User: The target is a DUF306 domain-containing protein from Xanthomonadales.

Target sequence: MTCLLVTAAMLCGCTTHAARDPAAAPAATSPEQSTPSNLEGTDWRFVDVAGTPVPAGVTATLHLRHGRASGKAGCNGYGASWEMSTDGRIRFGATMSTKMACLAPAGAMQVEHGVFEALRDATAVRRDGTSLVLLDAAGKPLAKLVAGDAP

Starting minibinder: QRIYRLYGILQRIQNYYFRRFQQTDDPREQRRIRQEAQRELRGKQRELRREVERLRREGDDPELYRIFKRALDEHPPNIEVVN

Predicted structure:
């Protein structure tokens, strides 16, 4: 006990702490190499599906959190898994949804159909700040979205 | 008027079960919630279909009959895989 204290080496290198040079700092959380680039925790609104603008009054959204995609597609809600590969491709899993006819507003069911087709066919994304485009394997736009702020 | 109220009730039942479905990641619980939802939706849907048939028989509003008949036949309420 006293010898360690006397080693005045304590002022010094602290190597003496001893022996404790624990292998790993607990802060060894590696940088995310496979973290989806900038889509985790984001919220989006669909503004175009299948080449058609989303009509006023129709709500369609996409929320991406912890491997889950969710939102509204017209009058129905939906959920699916999602992931991005290290090369930036995206994939959505099987989509679960409520299914009832949207009696109003006009165009809501067409938007719903376009959203589900976009989730089914998407293989890539293009992001430009507050804009997002879902693309199929041929690079064709399936949907255009804007960040969740609705002016 | 009664038919719109019944449709709204059906919608609320569906939305209630979907919220419960989304609150769990356990596949067994998800399956149980879907089965329970299906039972309740079928029950209320039968009531709504009786109202649709009443509209047909009375003939007072053929457009309303067509709207609801089509909605129920083509989009029966459920929670399901869509792709």
């Amino acid at each position: 006990m006293t010898c360690l204290l006397v080693t005045a080496a304590m002022l010094c290198g602290c190597t003496t702490h001893a022996a404790r040079d624990p292998a790993a700092a607990p802060a060894a959380t590696s940088p995310e190499q496979s973290t989806p680039s900038n889509l985790e925790g984001t919220d989006w609104r669909f503004v175009d599906v299948a080449g058609t603008p989303v009509p006023a009054g129709v709500t369609a959204t996409l929320h991406l959190r912890h491997g889950r995609a969710s939102g509204k597609a017209g009058c129905n809600g939906y959920g699916a898994s999602w992931e991005m590969s290290t090369d930036g491709r995206i994939r959505f899993g099987a989509t679960m949804s409520t299914k009832m006819a949207c009696l109003a507003p006009a165009g809501a069911m067409q938007v719903e159909h376009g959203v589900f087709e976009a989730l089914r066919d998407a293989t890539a994304v293009r992001r430009d700040g507050t804009s997002l485009v879902l693309l199929d394997a041929a690079g064709k736009p399936l949907a255009k979205l804007v960040a969740g702020d609705a002016p | 008027q009664r038919i719109y109220r019944l449709y709204g009730i059906l919608q609320r039942i569906q939305n209630y079960y979907f919220r419960r479905f989304q609150q769990t990641d356990d596949p067994r619980e998800q399956r149980r919630i879907r089965q329970e939802a299906q039972r309740e939706l079928r029950g209320k849907q039968r009531e709504l279909r009786r109202e649709v048939e009443r509209l047909r028989r009375e003939g007072d509003d053929p457009e309303l009959y067509r709207i609801f008949k089509r909605a129920l036949d083509e989009h029966p309420p459920n929670i399901e895989v869509v792709n």

Model: All structures and outcomes here come from computational prediction, not from measurement.

User: What does p.Ala71Val do in the binder's third helix?

Model: Computed binding goes down sharply. Ala71 only grazes target Ala101 and Leu103. Valine sits against Ala101, and binder Tyr4 gains contact with Leu103, so the contacts don't explain the loss. A branched side chain may fit this helical position poorly.

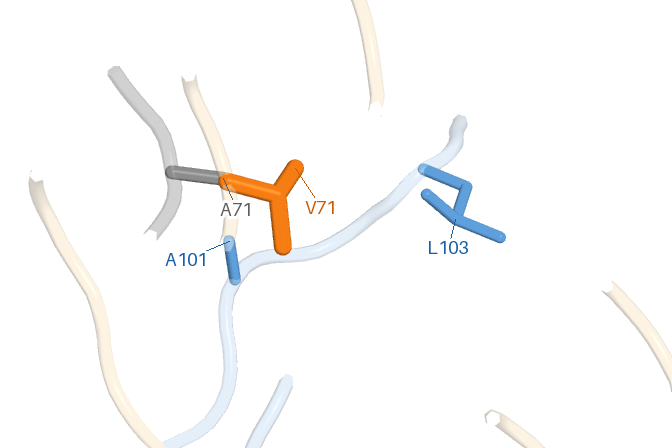
Binder p.Ala71Val beside target Ala101 and Leu103, with the old side chain gray, the new one orange and target residues blue. Throughout, dashed lines are the polar contacts of just the one model drawn; only those that persist from model to model count as bonds in the text.

User: What about p.Glu80Asp, in the binder's strand?

Model: Predicted affinity is higher, and this mutant becomes the incumbent. The shorter aspartate keeps the negative charge and the backbone hydrogen bond to target Ser97, but lacks glutamate's packing against target Lys99 in this model. Why that helps is unclear.

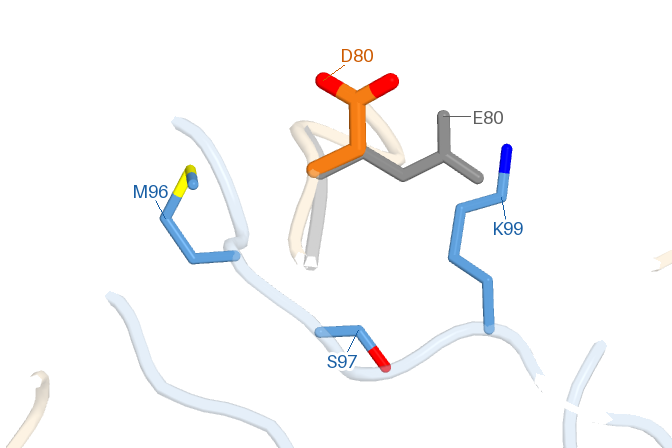
Binder p.Glu80Asp with target Met96, Ser97 and Lys99.

User: And p.Ala71Gly, in the third helix?

Model: It is a large predicted loss. The binder can no longer be placed reliably on the target. Glycine removes the methyl group near target Ala101 and Leu103 and may loosen the helix. Since valine also loses, the position seems to suit a small residue that favors helices.

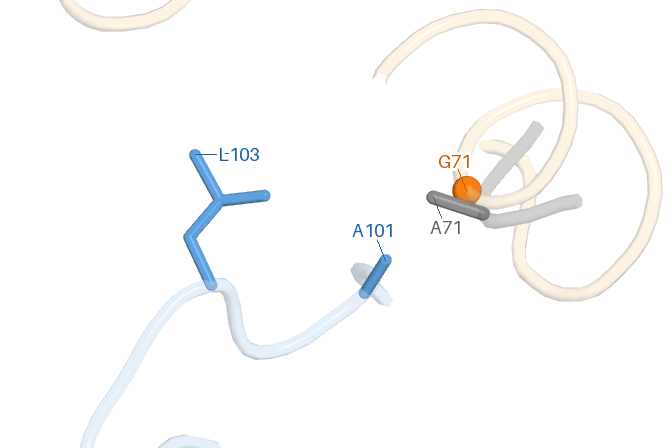
Binder p.Ala71Gly near target Ala101 and Leu103.

User: How does p.Phe18Arg fare in the first helix?

Model: It is predicted to destabilize the complex severely. Phe18 lies across target Gly77, Tyr78, Met96, Ser97 and Thr98, whereas the mutant has no dependable bound arrangement. A flexible, charged side chain probably cannot replace a flat ring covering two stretches of the target.

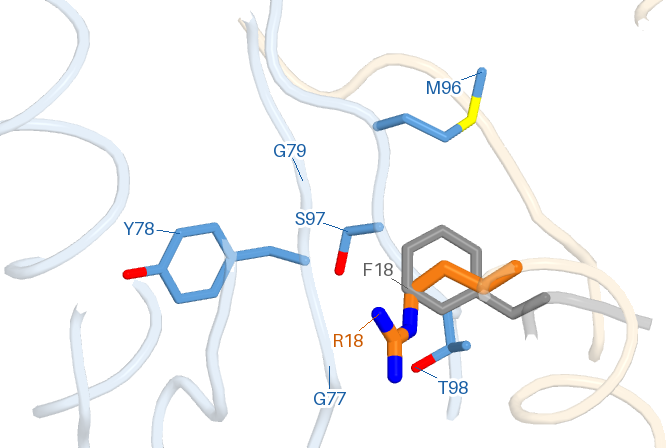
Binder p.Phe18Arg with target Gly77 to Gly79 and Met96 to Thr98.

User: What happens with p.Phe21Arg, one turn along?

Model: The modelled interface deteriorates. Phe21 rests on target Met96, which arginine hardly reaches. Binder Pro76 gains contact with target Lys99, but binder Arg34 leaves Met96, and binder Gln22 and Asp80 lose their hydrogen bonds to target Tyr78 and Ser97. The methionine likely prefers a nonpolar partner here.

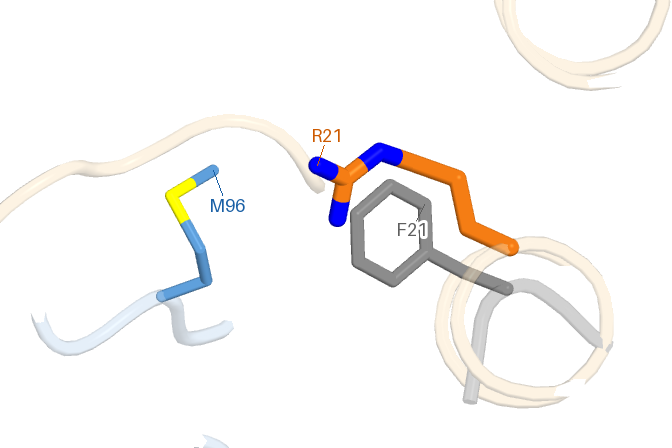
Binder p.Phe21Arg next to target Met96.

User: What does p.Ile67Gln do in the third helix?

Model: Computed binding goes up, so the substitution joins Asp80 in the incumbent. Isoleucine only brushes target Leu103, while glutamine settles against it. Its longer side chain may reach the leucine with its methylene groups while leaving the amide in water.

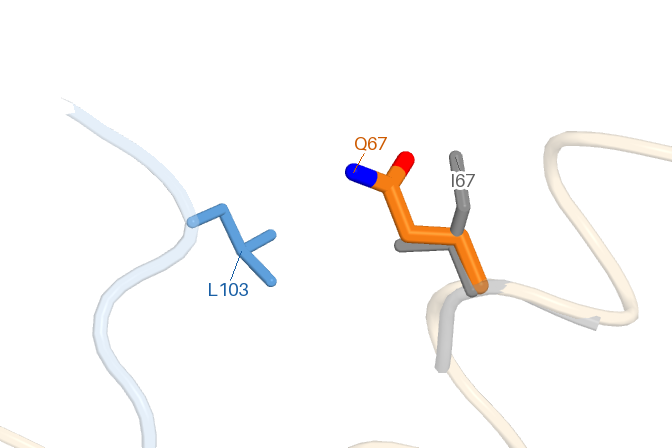
Binder p.Ile67Gln beside target Leu103.

User: Suppose p.Asn15Asp in the first helix and p.Gly43Pro in the second come with p.Asn78Arg and p.Asp80Ala in the strand?

Model: Predicted affinity is much lower. Binder residue 15 still skims target Thr98, and residue 43 has no lasting target contact either way. Both strand positions keep their backbone bonds, but Arg78 puts a positive charge near target Lys99, and Ala80 loses the Lys99 contact that Asp80 makes in the incumbent. Proline could also disrupt its helix, though no substitution is isolated.

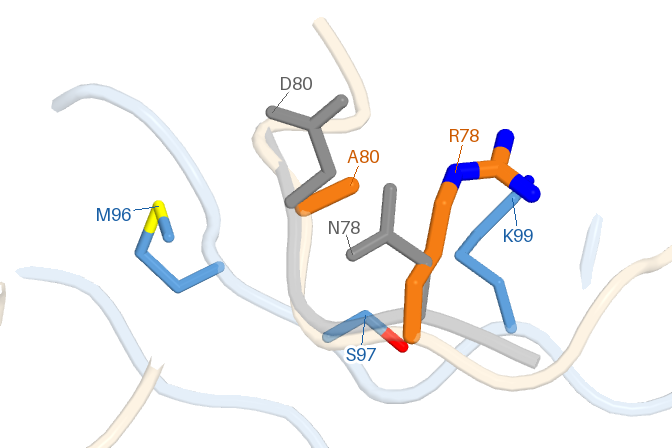
Binder p.Asn78Arg and p.Asp80Ala with target Met96, Ser97 and Lys99.

User: How about p.Phe21Leu and p.Asn78Gly, with the loop substitutions p.His75Asn and p.Val82Asn?

Model: Together they give a predicted loss. Leu21 still meets target Met96, and Gly78 keeps the backbone bond to target Lys99. Asn75 holds target Met100 and Ala101 but loses Met109, while Asn82 trades packing on target Thr95, Lys99 and Phe116 for a hydrogen bond to Ser97. Reduced nonpolar contact may matter, but the blame cannot be divided.

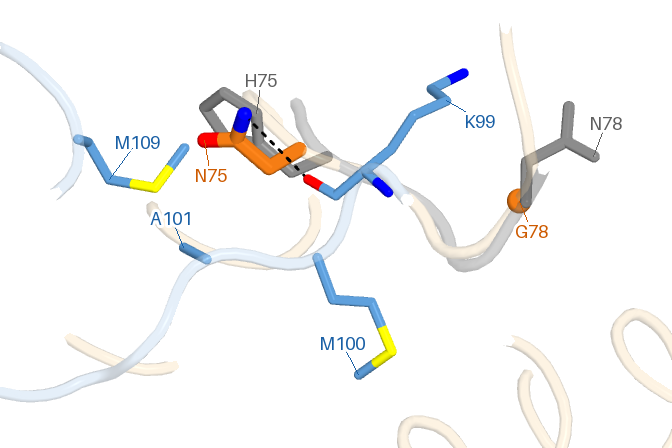
Binder p.His75Asn and p.Asn78Gly with target Lys99, Met100, Ala101 and Met109.

User: What does p.Asp80Gly do alone?

Model: Computed binding is about the same, and the incumbent keeps Asp80. Glycine gives up packing against target Lys99 but retains the backbone bond to Ser97, and the backbone of binder Val81 gains a hydrogen bond to Lys99. This suggests that position 80 works largely through its main chain.

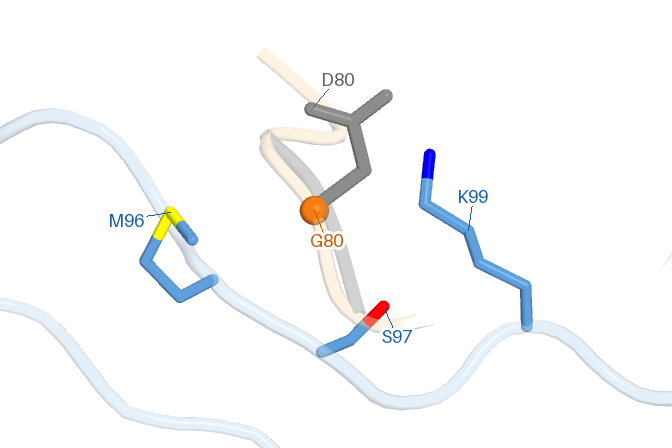
Binder p.Asp80Gly alongside target Met96, Ser97 and Lys99.

User: And p.Gln14His, in the first helix?

Model: The modelled interface deteriorates badly. Gln14 fits against target Thr98 and Met100 and hydrogen bonds to the backbone of Lys99 and Met100. With histidine, no convincing complex emerges, perhaps because a rigid ring cannot fit where an amide does.

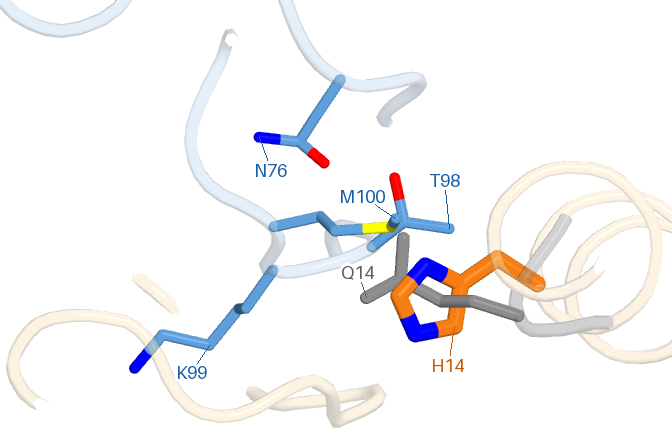
Binder p.Gln14His with target Asn76, Thr98, Lys99 and Met100.

User: What comes of p.Gln11Arg, p.Gln14Asn and p.Asn15Asp in that helix, plus p.Asn78Arg?

Model: The modelled interface improves, and all four enter the incumbent. Arg11 keeps glutamine's contact with target Met100 and adds hydrogen bonds to Asn76 and the Cys75 backbone. The shorter Asn14 retains only target Thr98, which Asp15 still skims, and Arg78 keeps its backbone bond to target Lys99 despite their like charges. Arg11's reach is a plausible but unproven cause. Asp15 and Arg78 also occur in the losing mutant with Pro43, so their presence alone does not dictate a loss.

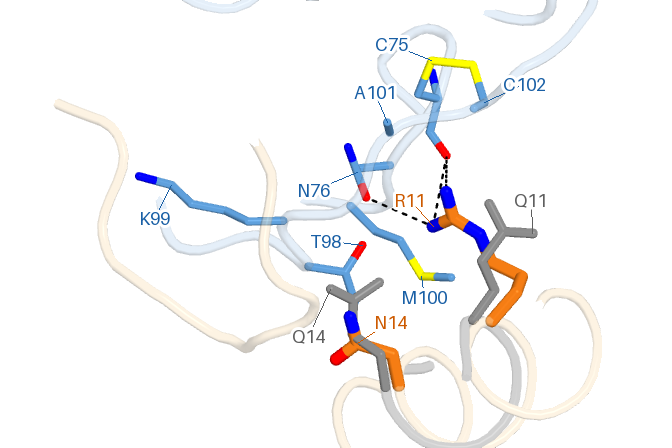
Binder p.Gln11Arg and p.Gln14Asn with target Cys75, Asn76 and Thr98 to Cys102.

User: How does p.Phe68Ser fare in the third helix?

Model: Predicted affinity is lower. Phe68 leans on target Leu103, whereas the small, polar serine makes no consistent target contact. Binder Tyr4 and Gln67 form new contacts with Leu103, but these apparently do not replace the ring.

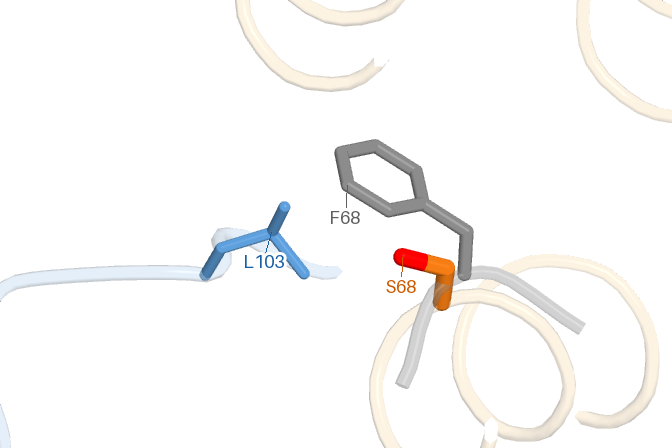
Binder p.Phe68Ser near target Leu103.

User: What about p.Gln22Tyr in the first helix, with p.Asp80Thr, p.Val81Lys and p.Val82Gln near the C terminus?

Model: Computed binding goes down steeply. Tyr22 exchanges a hydrogen bond to the target's Tyr78 backbone for bonds to its Ala69 and Ala80 backbones and packing on Arg68 and Gly79. Binder Thr80 keeps aspartate's contacts, Lys81 gains target Ala94 but loses its backbone bond to Lys99, and Gln82 adds a bond to target Ser97. These contacts don't explain so large a loss, although placing polar groups where valines sit may be costly.

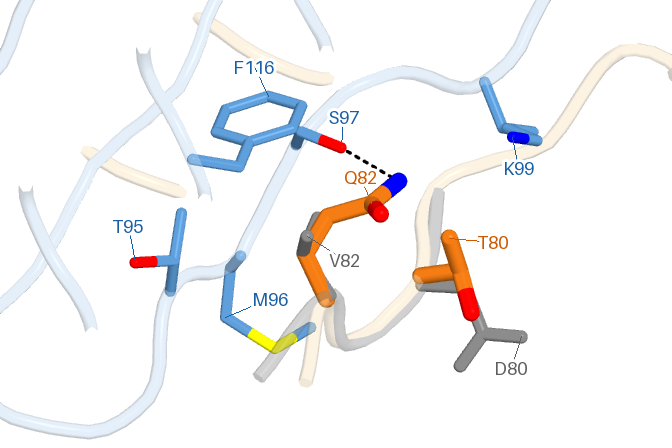
Binder p.Val82Gln and p.Asp80Thr with target Thr95, Met96, Ser97, Lys99 and Phe116.

User: And the loop substitution p.Asp25Glu, combined with p.Phe68Val, p.Arg78Asp and p.Val81Leu?

Model: Predicted affinity is essentially unchanged, so the incumbent stays. Glu25 loses a faint contact with target Arg68, and Val68 scarcely reaches target Leu103. Asp78 removes the like charge beside target Lys99, and Leu81 preserves valine's contacts. Binder Arg11 and Asn14 gain hydrogen bonds to target Thr98 and Lys99, respectively. Gains and losses may cancel.

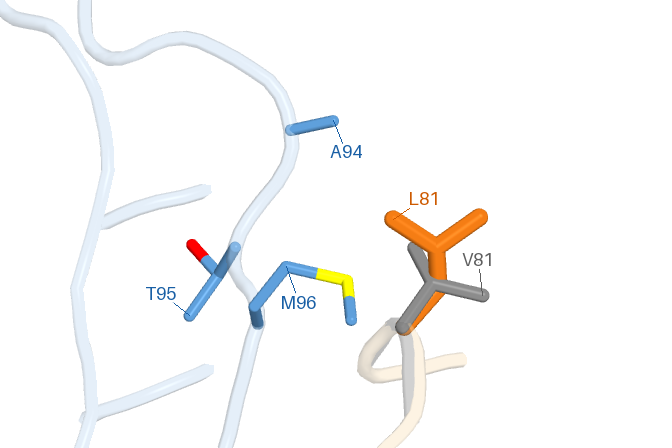
Binder p.Val81Leu beside target Ala94, Thr95 and Met96.

User: What does p.Arg34Phe do in the second helix?

Model: It is predicted to destabilize the complex. Arg34 lies against target Met96, but phenylalanine finds no stable contact, and binder Val81 loses its backbone bond to target Lys99. Reach and flexibility seem to count for more here than hydrophobicity.

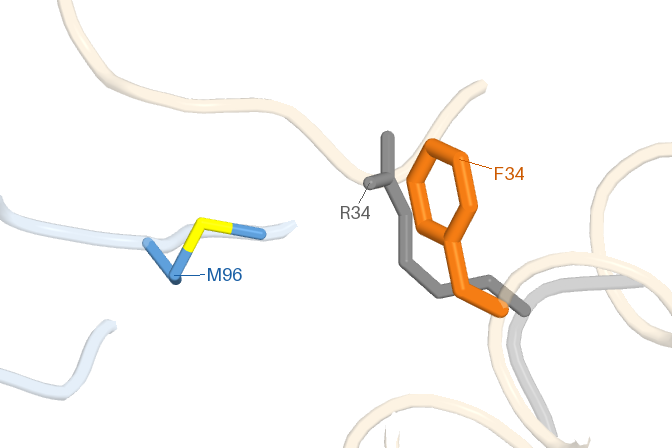
Binder p.Arg34Phe with target Met96.

User: How about p.Phe21Met, p.His75Leu, p.Pro77Gln and p.Arg78Tyr together?

Model: The result is a large predicted loss. In the incumbent, Phe21 covers target Met96, the loop residues His75 and Pro77 both meet target Met100, and Arg78 pairs with target Lys99. The mutant has no trustworthy placement, so its contacts cannot be read. Losing proline's rigidity might unsettle the approach to the strand, but any of the four could contribute.

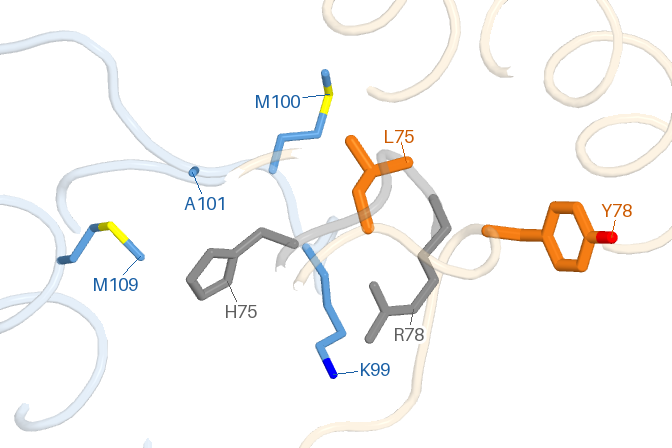
Binder p.Arg78Tyr and p.His75Leu with target Lys99, Met100, Ala101 and Met109.

User: Which design is best overall?

Model: It is the incumbent carrying p.Gln11Arg, p.Gln14Asn, p.Asn15Asp, p.Ile67Gln, p.Asn78Arg and p.Glu80Asp. Its predicted affinity is much higher than the starting design's, and its interface is modelled with confidence.

Final sequence: QRIYRLYGILRRINDYYFRRFQQTDDPREQRRIRQEAQRELRGKQRELRREVERLRREGDDPELYRQFKRALDEHPPRIDVVN

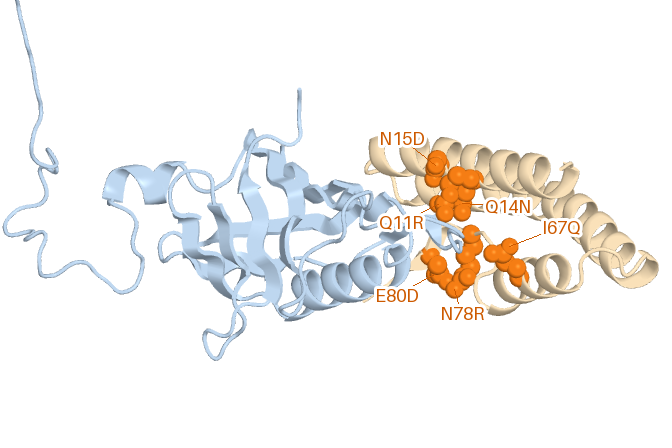
The whole final complex, with the target pale blue, the binder pale orange and side chains that differ from the start as orange spheres.

User: What does this target want from a binder?

Model: The predictions favor backbone pairing surrounded by close side-chain packing. Binder positions 78, 80 and 82 pair with target Lys99, Ser97 and Thr95. The side chains at 78 and 80 have some freedom, although aspartate is preferred to glutamate at 80.

Around that pairing, they favor an aromatic ring at binder position 18, and nonpolar residues at 21 and 81 plus the long Arg34 against target Met96. Binder Tyr7, Leu10, Arg11, His75 and Pro77 surround target Met100. Glutamine at 67 and a bulky nonpolar residue at 68 suit target Leu103, while Val82 meets target Phe116. A long hydrogen-bond donor at 11 with a small amide at 14 is supported, but only as part of a combined change.

The predictions argue against arginine at binder positions 18 or 21, histidine at 14, phenylalanine at 34 and serine at 68. They also disfavor valine or glycine in place of Ala71, even though that alanine makes so little contact with the target.